The starting design is a 93-residue minibinder that lays two helices against its target, a Roadblock/LAMTOR2 domain-containing protein from Candida/Metschnikowiaceae.

Target sequence: MLQPKHISKTLSQVLSLAGQGPISASLLSKKGLPLATVLVPNLDISSDNLKVFSLLAINAFHQQTKAKSADLDDWAVMDVDGNLRTMVKRFSTEGGPKNLMYVVIFYLSGYEDGKAKAQLDVLTETLENELQGYVAA

Starting design: NNNSKKISELEELEREIMKEIVDIIDREIRKVIEKAKKANDEEERRKVIKEVKMLYRLSAIVLRDADDDLVRMKKQLRKYMKILRKLLKEVSN

Predicted structure:
């Protein structure tokens, strides 16, 4: 069973209370559906919009990787608008191409992509270890 | 039997989340219709057009991914797409 409170605790590790880093993180299913989402408090940002943007981001990620003849990258970064950026990373819960899931983070455009990528990598590795074997083929 | 329960729980969770997303689309369609009525300049109109296009694509994605037995949800999504096409035409004129 997916443990929502534990996943949310893990996702929260990357959030910045001062807005100097990721402001939201989500675990997404293979279909891009947000199984768990966390958001920094006291920001005027709609969690509904973040769920919508996550689904759109996954769809765009799939179209990018499909257009390139190989799965060379397991991550992508995209602008949501002039002020908000999103980064998505793919991982597998069973070691290999089966049972893909995604981690999505959102951050303000002034935050460095390199720092965001490092945080996304650590978060994804943590979730990969915690969810190993979660979804059987 | 435990593997069957885990798969059923994930599928049920995904269905619940998909219903939540359809509810979000419904609310955002109602909001964008009101924004379209109040749009008085070109910049406001462009924002409405962008939002309508986004909601149309989102509705299409959810319709594509919805299980065949979710007949009522799929019918609603097709209705949303029809409304959004009409609104797009009206705002673009």
């Amino acid at each position: 069973m997916l443990q929502p409170k534990h996943i949310s605790k893990t996702l929260s590790q990357v959030l910045s209370l001062a807005g100097q880093g990721p402001i939201s993180a989500s675990l997404l299913s293979k279909k891009g559906l947000p199984l768990a989402t966390v958001l920094v408090p006291n920001l005027d940002i709609s969690s509904d919009n973040l769920k919508v943007f996550s689904l759109l981001a996954i769809n765009a990620f799939h179209q990018q990787t499909k257009a390139k003849s190989a799965d060379l990258d397991d991550w992508a970064v995209m602008d949501v608008d002039g002020n908000l950026r999103t980064m998505v990373k793919r991982f597998s819960t069973e070691g290999g191409p089966k049972n893909l899931m995604y981690v999505v983070i959102f951050y303000l455009s002034g935050y460095e992509d390199g720092k965001a990528k490092a945080q996304l990598d650590v978060l994804t590795e943590t979730l990969e270890n915690e969810l190993q074997g979660y979804v059987a083929a | 039997n435990n593997n069957s329960k885990k798969i059923s729980e994930l599928e049920e969770l995904e269905r619940e989340i998909m219903k939540e997303i359809v509810d979000i689309i419904d609310r955002e369609i109602r909001k964008v219709i009101e924004k379209a009525k109040k749009a008085n300049d070109e910049e406001e109109r462009r924002k409405v057009i962008k939002e309508v296009k986004m909601l149309y694509r989102l509705s299409a994605i959810v319709l594509r991914d919805a299980d065949d037995d979710l007949v009522r949800m799929k019918k609603q999504l097709r209705k949303y797409m029809k409304i959004l096409r009409k609104l797009l035409k009206e705002v673009s004129n």

Helix 1 runs over target L33, P34 and L35 and forms salt bridges with target D48 and K51. Helix 2 rests on a target helix carrying V52, L55, L56 and N59. Residues belong to the binder unless marked as the target's. Every structure and outcome here is computed, and none is measured.

Each variant is built on the working design, the best one so far.

## Variant 1: E9Y, L58G, I61N

E9 lies against target M1. On helix 2, L58 touches target V52, L55 and L56, and I61 meets target L55 and N59. Once these edits are in the sequence, predicted affinity is much lower, and they are dropped.

No reliable bound pose emerges. Glycine may weaken helix 2 while asparagine removes nonpolar surface, but the three edits cannot be judged separately.

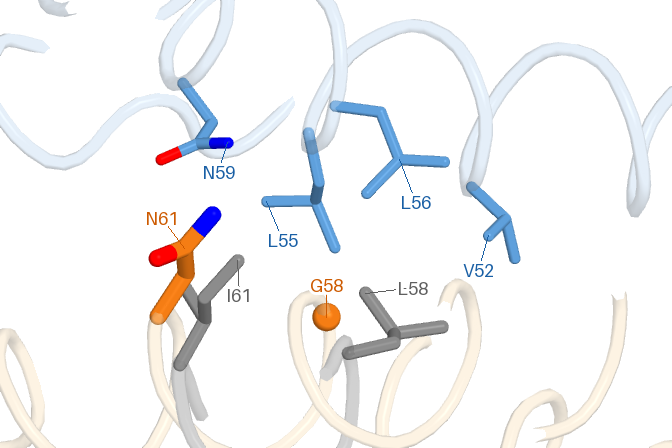
I61N and L58G beside target V52, L55, L56 and N59, with old side chains gray, new ones orange and target residues blue. These views use one predicted model apiece and draw its polar contacts as dashes; the description keeps to bonds found in a majority of the models.

## Variant 2: I21E, E28D

On helix 1, I21 touches target L55, while E28 has no consistent partner. Applied to the working design, the pair strongly disfavors binding in the prediction and is discarded.

The binder can no longer be placed with confidence. A plausible cause is the cost of burying glutamate's charge beside a target leucine.

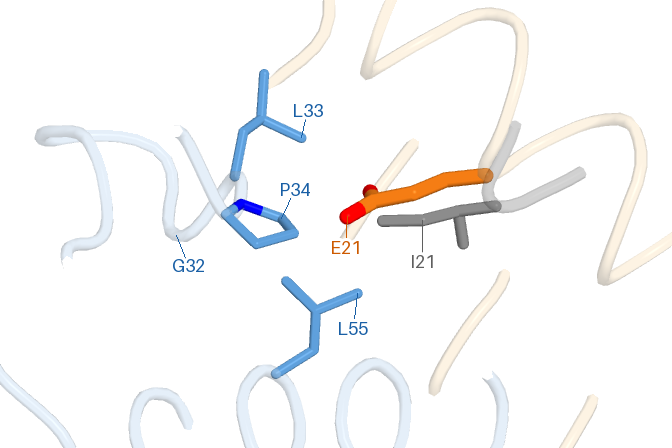
I21E near target G32, L33, P34 and L55.

## Variant 3: L10M, E20D, I61L

L10 sits against target L35 and Y134, E20 pairs with target K51, and I61 touches target L55 and N59. After these edits, the binder is expected to bind more loosely, so the working design stands.

D20 keeps the salt bridge, but M10 loses target Y134, L61 loses target L55, and R64's hydrogen bond to target N59 disappears. The reshaped hydrophobic side chains probably fit less well.

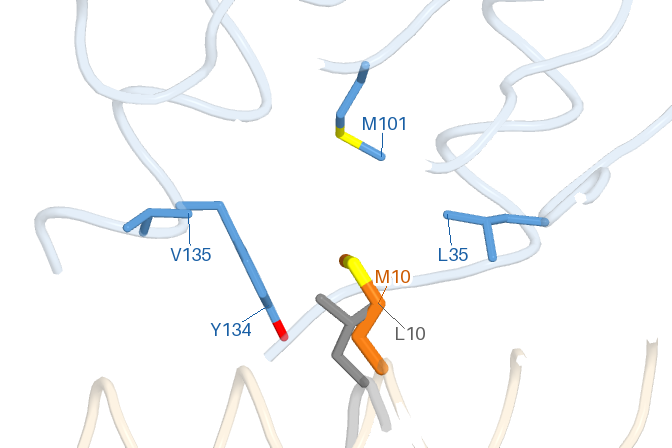
L10M among target L35, M101, Y134 and V135.

## Variant 4: I21L, R27H

I21 contacts target L55, and R27, further along helix 1, forms a salt bridge with target D48. The predicted change in binding is a large decrease, and neither edit is kept.

There is no dependable pose to inspect. Histidine is shorter than arginine and mostly uncharged, so it may give up the salt bridge, although I21L could contribute too.

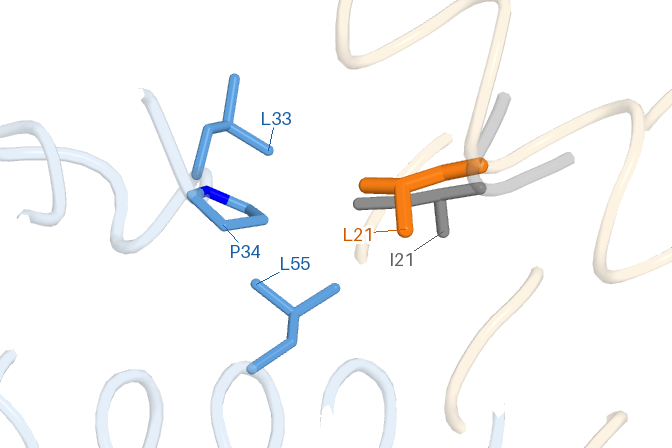
I21L beside target L33, P34 and L55.

## Variant 5: E20D, R57L

E20 pairs with target K51, while R57 on helix 2 makes no lasting contact. Against the target, this form is predicted to perform better than the working design, and both edits are carried forward.

D20 preserves the salt bridge, and L57 now leans on target L56. That added hydrophobic contact is an appealing explanation, though neither edit is tested alone.

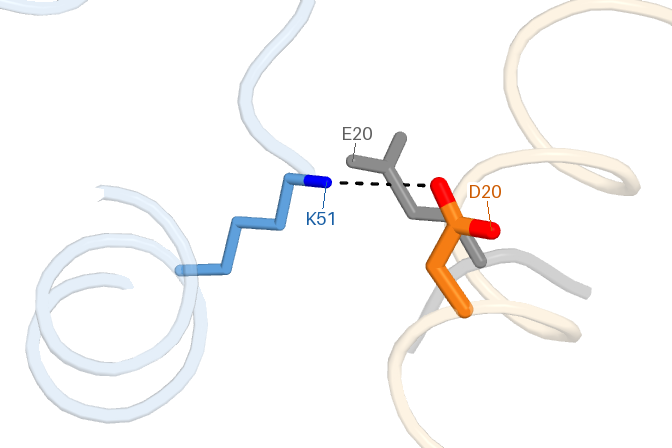
E20D next to target K51.

## Variant 6: K19Y

K19 lies on helix 1 without engaging the target. The calculation for K19Y suggests essentially unchanged binding, so lysine stays.

Tyrosine finds no partner either, presumably because this position is too far from the target for a ring to help.

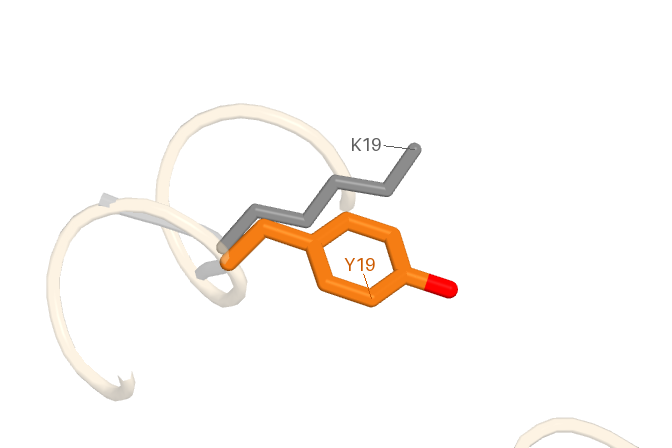
K19Y, with no target residue close enough to be drawn.

## Variant 7: L58A

In the working design, L58 presses against target V52 and L55. With L58A in the sequence, predicted affinity is higher, and the edit is kept.

Alanine only grazes target V52, L55 and L56. Elsewhere, I24 gains contact with target K51 and M54 with target F53, while D20 loses its salt bridge. A smaller side chain may let the helices settle more comfortably. Glycine in variant 1 is smaller still, but it is poor in helices and comes with other edits.

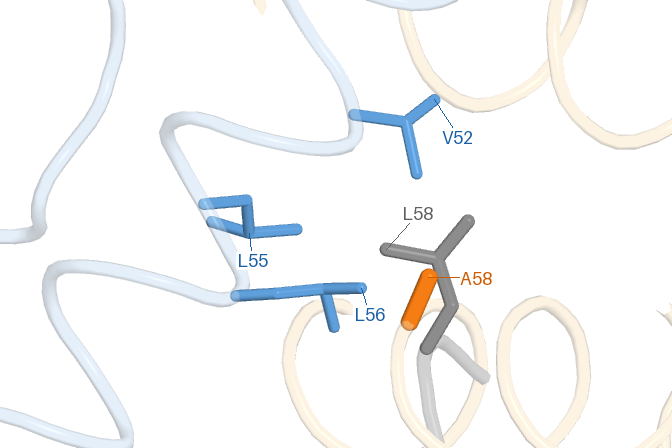
L58A facing target V52, L55 and L56.

## Variant 8: I21L, D65E

I21 now only brushes target L33, P34 and L55, and D65 on helix 2 just reaches target K31. Applied to the working design, the pair is roughly neutral for predicted binding and is not adopted.

L21 rests on target L55 and E65 on target K31. E14 gains a salt bridge to target K31 and M18 meets target L33, but I17 loses target L33 and R64 its hydrogen bond to target N59. The gains and losses may cancel.

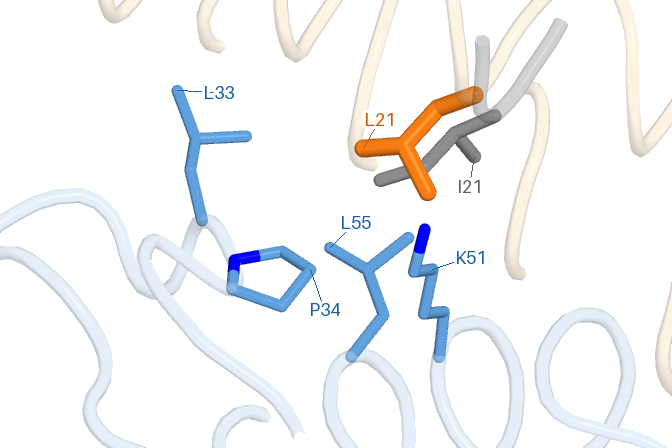
I21L among target L33, P34, K51 and L55.

## Variant 9: E14I, L57A

E14 hydrogen-bonds to target S29 and lies against target L33, while L57 covers target L56. After these edits, the binder is predicted to bind far more loosely, and both are rejected.

I14 and A57 only skim target L33 and L56, respectively. M18 gains target L33, but L13 loses target L35, and D67 its salt bridge to target K31. Removing a hydrogen bond and a hydrophobic contact together probably explains the drop.

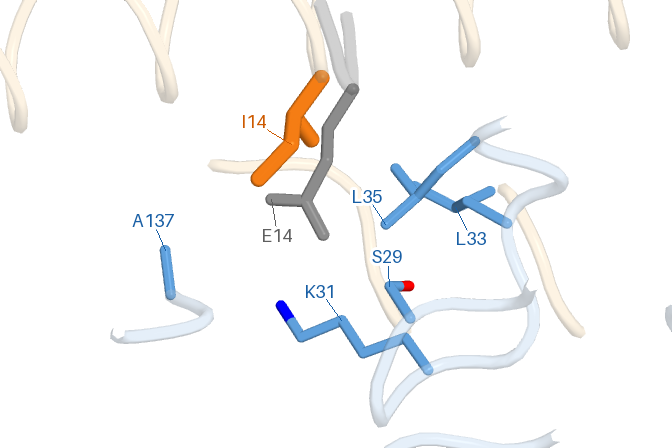
E14I near target S29, K31, L33 and L35.

## Variant 10: I17A, I21L, D65E

I17 sits on target L33, P34 and L35. I21 lightly touches target L33, P34 and L55, as D65 does target K31. The computed change in binding is an increase, and all three edits join the working design.

A17 keeps only target L33, while L21 nestles against target L33, P34, K51 and L55, and E65 meets target K31. K6 also gains target Y134, and E9 and L10 reach target L2. Only I17A separates this from variant 8, so it makes the difference in this setting, perhaps by making room for leucine one turn away.

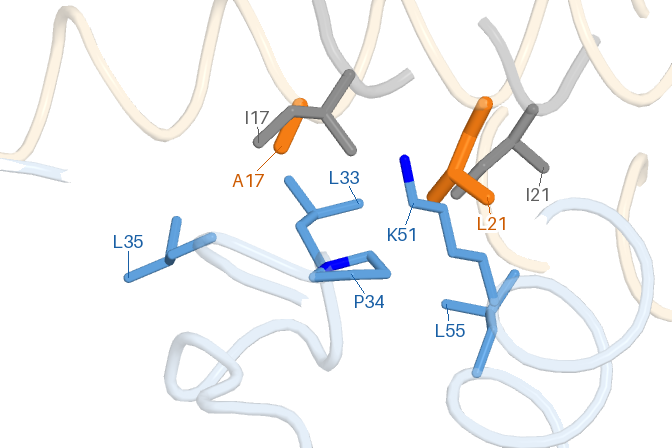
I21L and I17A against target L33, P34, L35, K51 and L55.

## Variant 11: K5R, K6R, I61S

Early in helix 1, K5 grazes target M1, while K6 hydrogen-bonds to the backbone of target Q132 and lies along target G133 and Y134. I61 touches target L55 and N59. This form is modelled to perform worse against the target than the working design, and is set aside.

R5 has no stable contact, and R6 loses the backbone bond. S61 still touches target L55 and hydrogen-bonds to target N59, but E9, L21 and L57 lose their holds on target L2, L55 and L56, respectively. The new bond apparently cannot offset those losses.

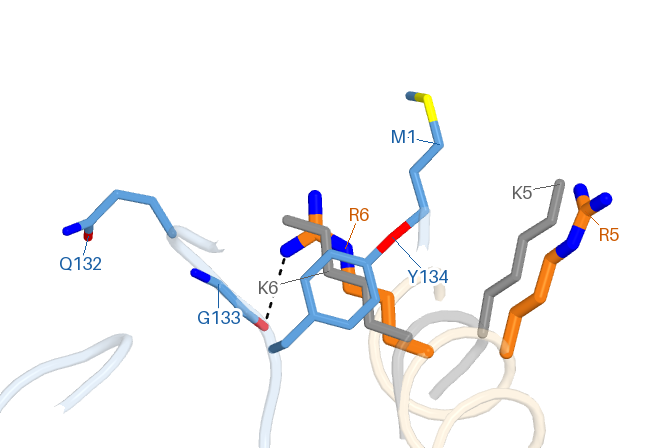
K6R and K5R near target M1, Q132, G133 and Y134.

## Variant 12: K5E, K6G, E9P

K5 brushes target M1, K6 engages target Q132 through Y134, and E9 hydrogen-bonds to the backbone of target L2. Modelling the edits suggests about the same binding, so the working design remains.

E5 and G6 make no lasting contact, P9 hardly reaches target L2, and L10 loses target A136. This end of the helix seems to contribute little, which hints that I61S is the costly edit in variant 11.

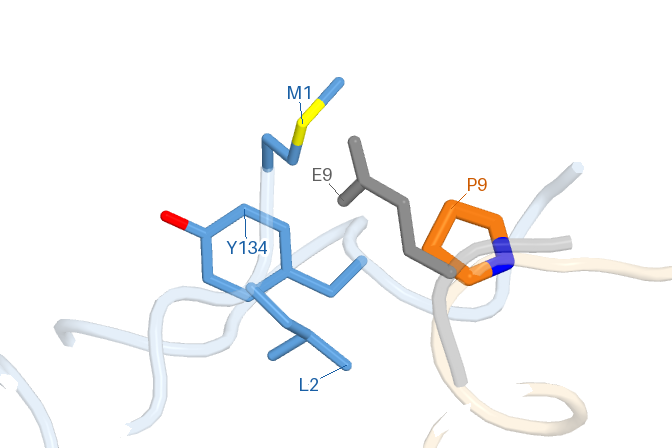
E9P beside target M1, L2 and Y134.

## Variant 13: R27K, K50I, M54N

R27 pairs with target D48. On helix 2, K50 skims target V80 and D81, and M54 touches target F53 and L56. Once these edits are in place, predicted affinity is about unchanged, and none is retained.

K27 keeps the salt bridge, suggesting that either positive side chain can serve. I50 has no regular partner, N54 keeps only target L56, and L21 loses target L33, all at no evident net cost.

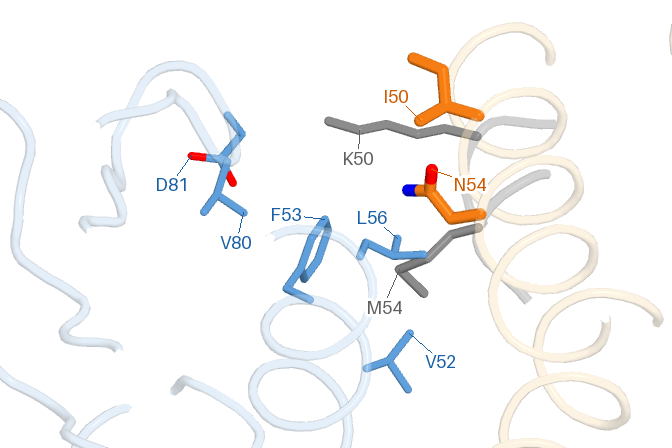
M54N and K50I near target F53, L56, V80 and D81.

## Variant 14: A17S, M54R, E65D

A17 touches target L33, M54 target F53 and L56, and E65 target K31. Applied to the working design, the set is computed to be about neutral for binding and is left out.

S17 hydrogen-bonds to the backbone of target P34, R54 adds a salt bridge with target D81, and D65 has a backbone hydrogen bond with target K31. L21 loses target L33. The new polar contacts may only repay the cost of shedding water.

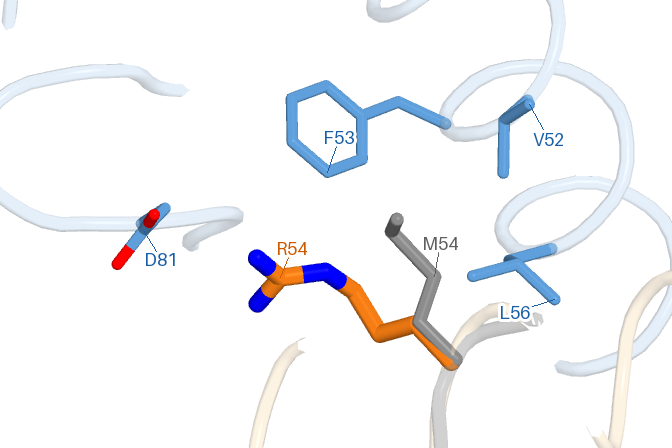
M54R beside target V52, F53, L56 and D81.

## Variant 15: I7L

I7, near the start of helix 1, makes glancing contact with target V135. After I7L, the binder is expected to bind much as before, so isoleucine stays.

L7 rests on target A136 and A137. These end the target chain and may be too mobile to reward extra packing.

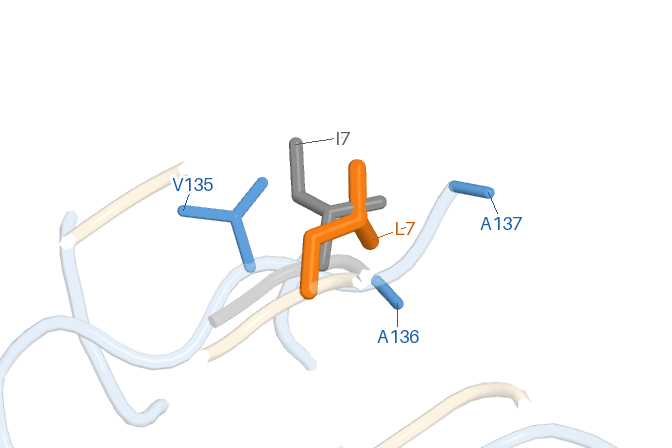
I7L next to target V135, A136 and A137.

## Variant 16: L13Y, A58V, I61A

L13 lies against target L2 and P4, A58 grazes target V52, L55 and L56, and I61 meets target L55 and N59. The predicted change in binding is a steep decrease, and the edits are dropped.

Y13 adds a hydrogen bond to the backbone of target L2, V58 presses on target V52 and L56, and A61 loses target N59. L10 trades target L2, V135 and A136 for target M101. Extra bulk at 13 and 58 may shift the helices, though no edit is isolated.

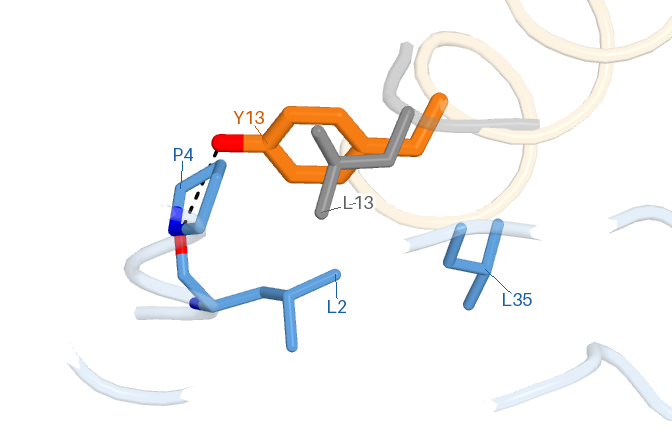
L13Y near target L2, P4 and L35.

## The final design and what the target wants

The best design is variant 10, which carries I17A, E20D, I21L, R57L, L58A and D65E. It is predicted to bind far better than the start, with a confidently modelled interface.

Final sequence: NNNSKKISELEELEREAMKDLVDIIDREIRKVIEKAKKANDEEERRKVIKEVKMLYLASAIVLREADDDLVRMKKQLRKYMKILRKLLKEVSN

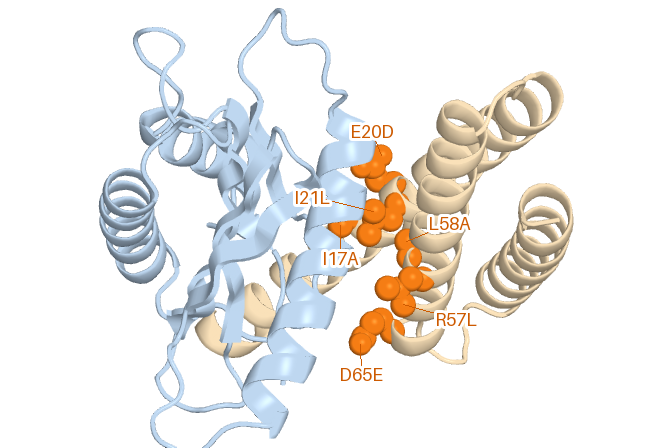
The whole final complex, with the target pale blue, the binder pale orange and side chains that differ from the start as orange spheres.

The predictions favor a hydrophobic center that mixes large and small side chains. L21 spans target L33, P34 and L55, L57 covers target L56, and I61 meets target L55 and N59. Beside them, positions 17 and 58 do better with alanine than with their bulkier originals, in the case of 17 alongside L21 and E65.

Around that center, they favor leucine at 10, glutamate at 14 for target S29, and a positive side chain at 27 for target D48. Either acid appears to suit 20 and 65, opposite target K51 and K31. Position 19, position 54 and the start of helix 1 look tolerant.

The changes to avoid, though each is seen only alongside other edits, are a negative charge at 21, isoleucine at 14, histidine at 27, glycine or valine at 58, and replacing I61. Extra contacts at the rim bring little predicted benefit, so the fit of the center deserves attention first.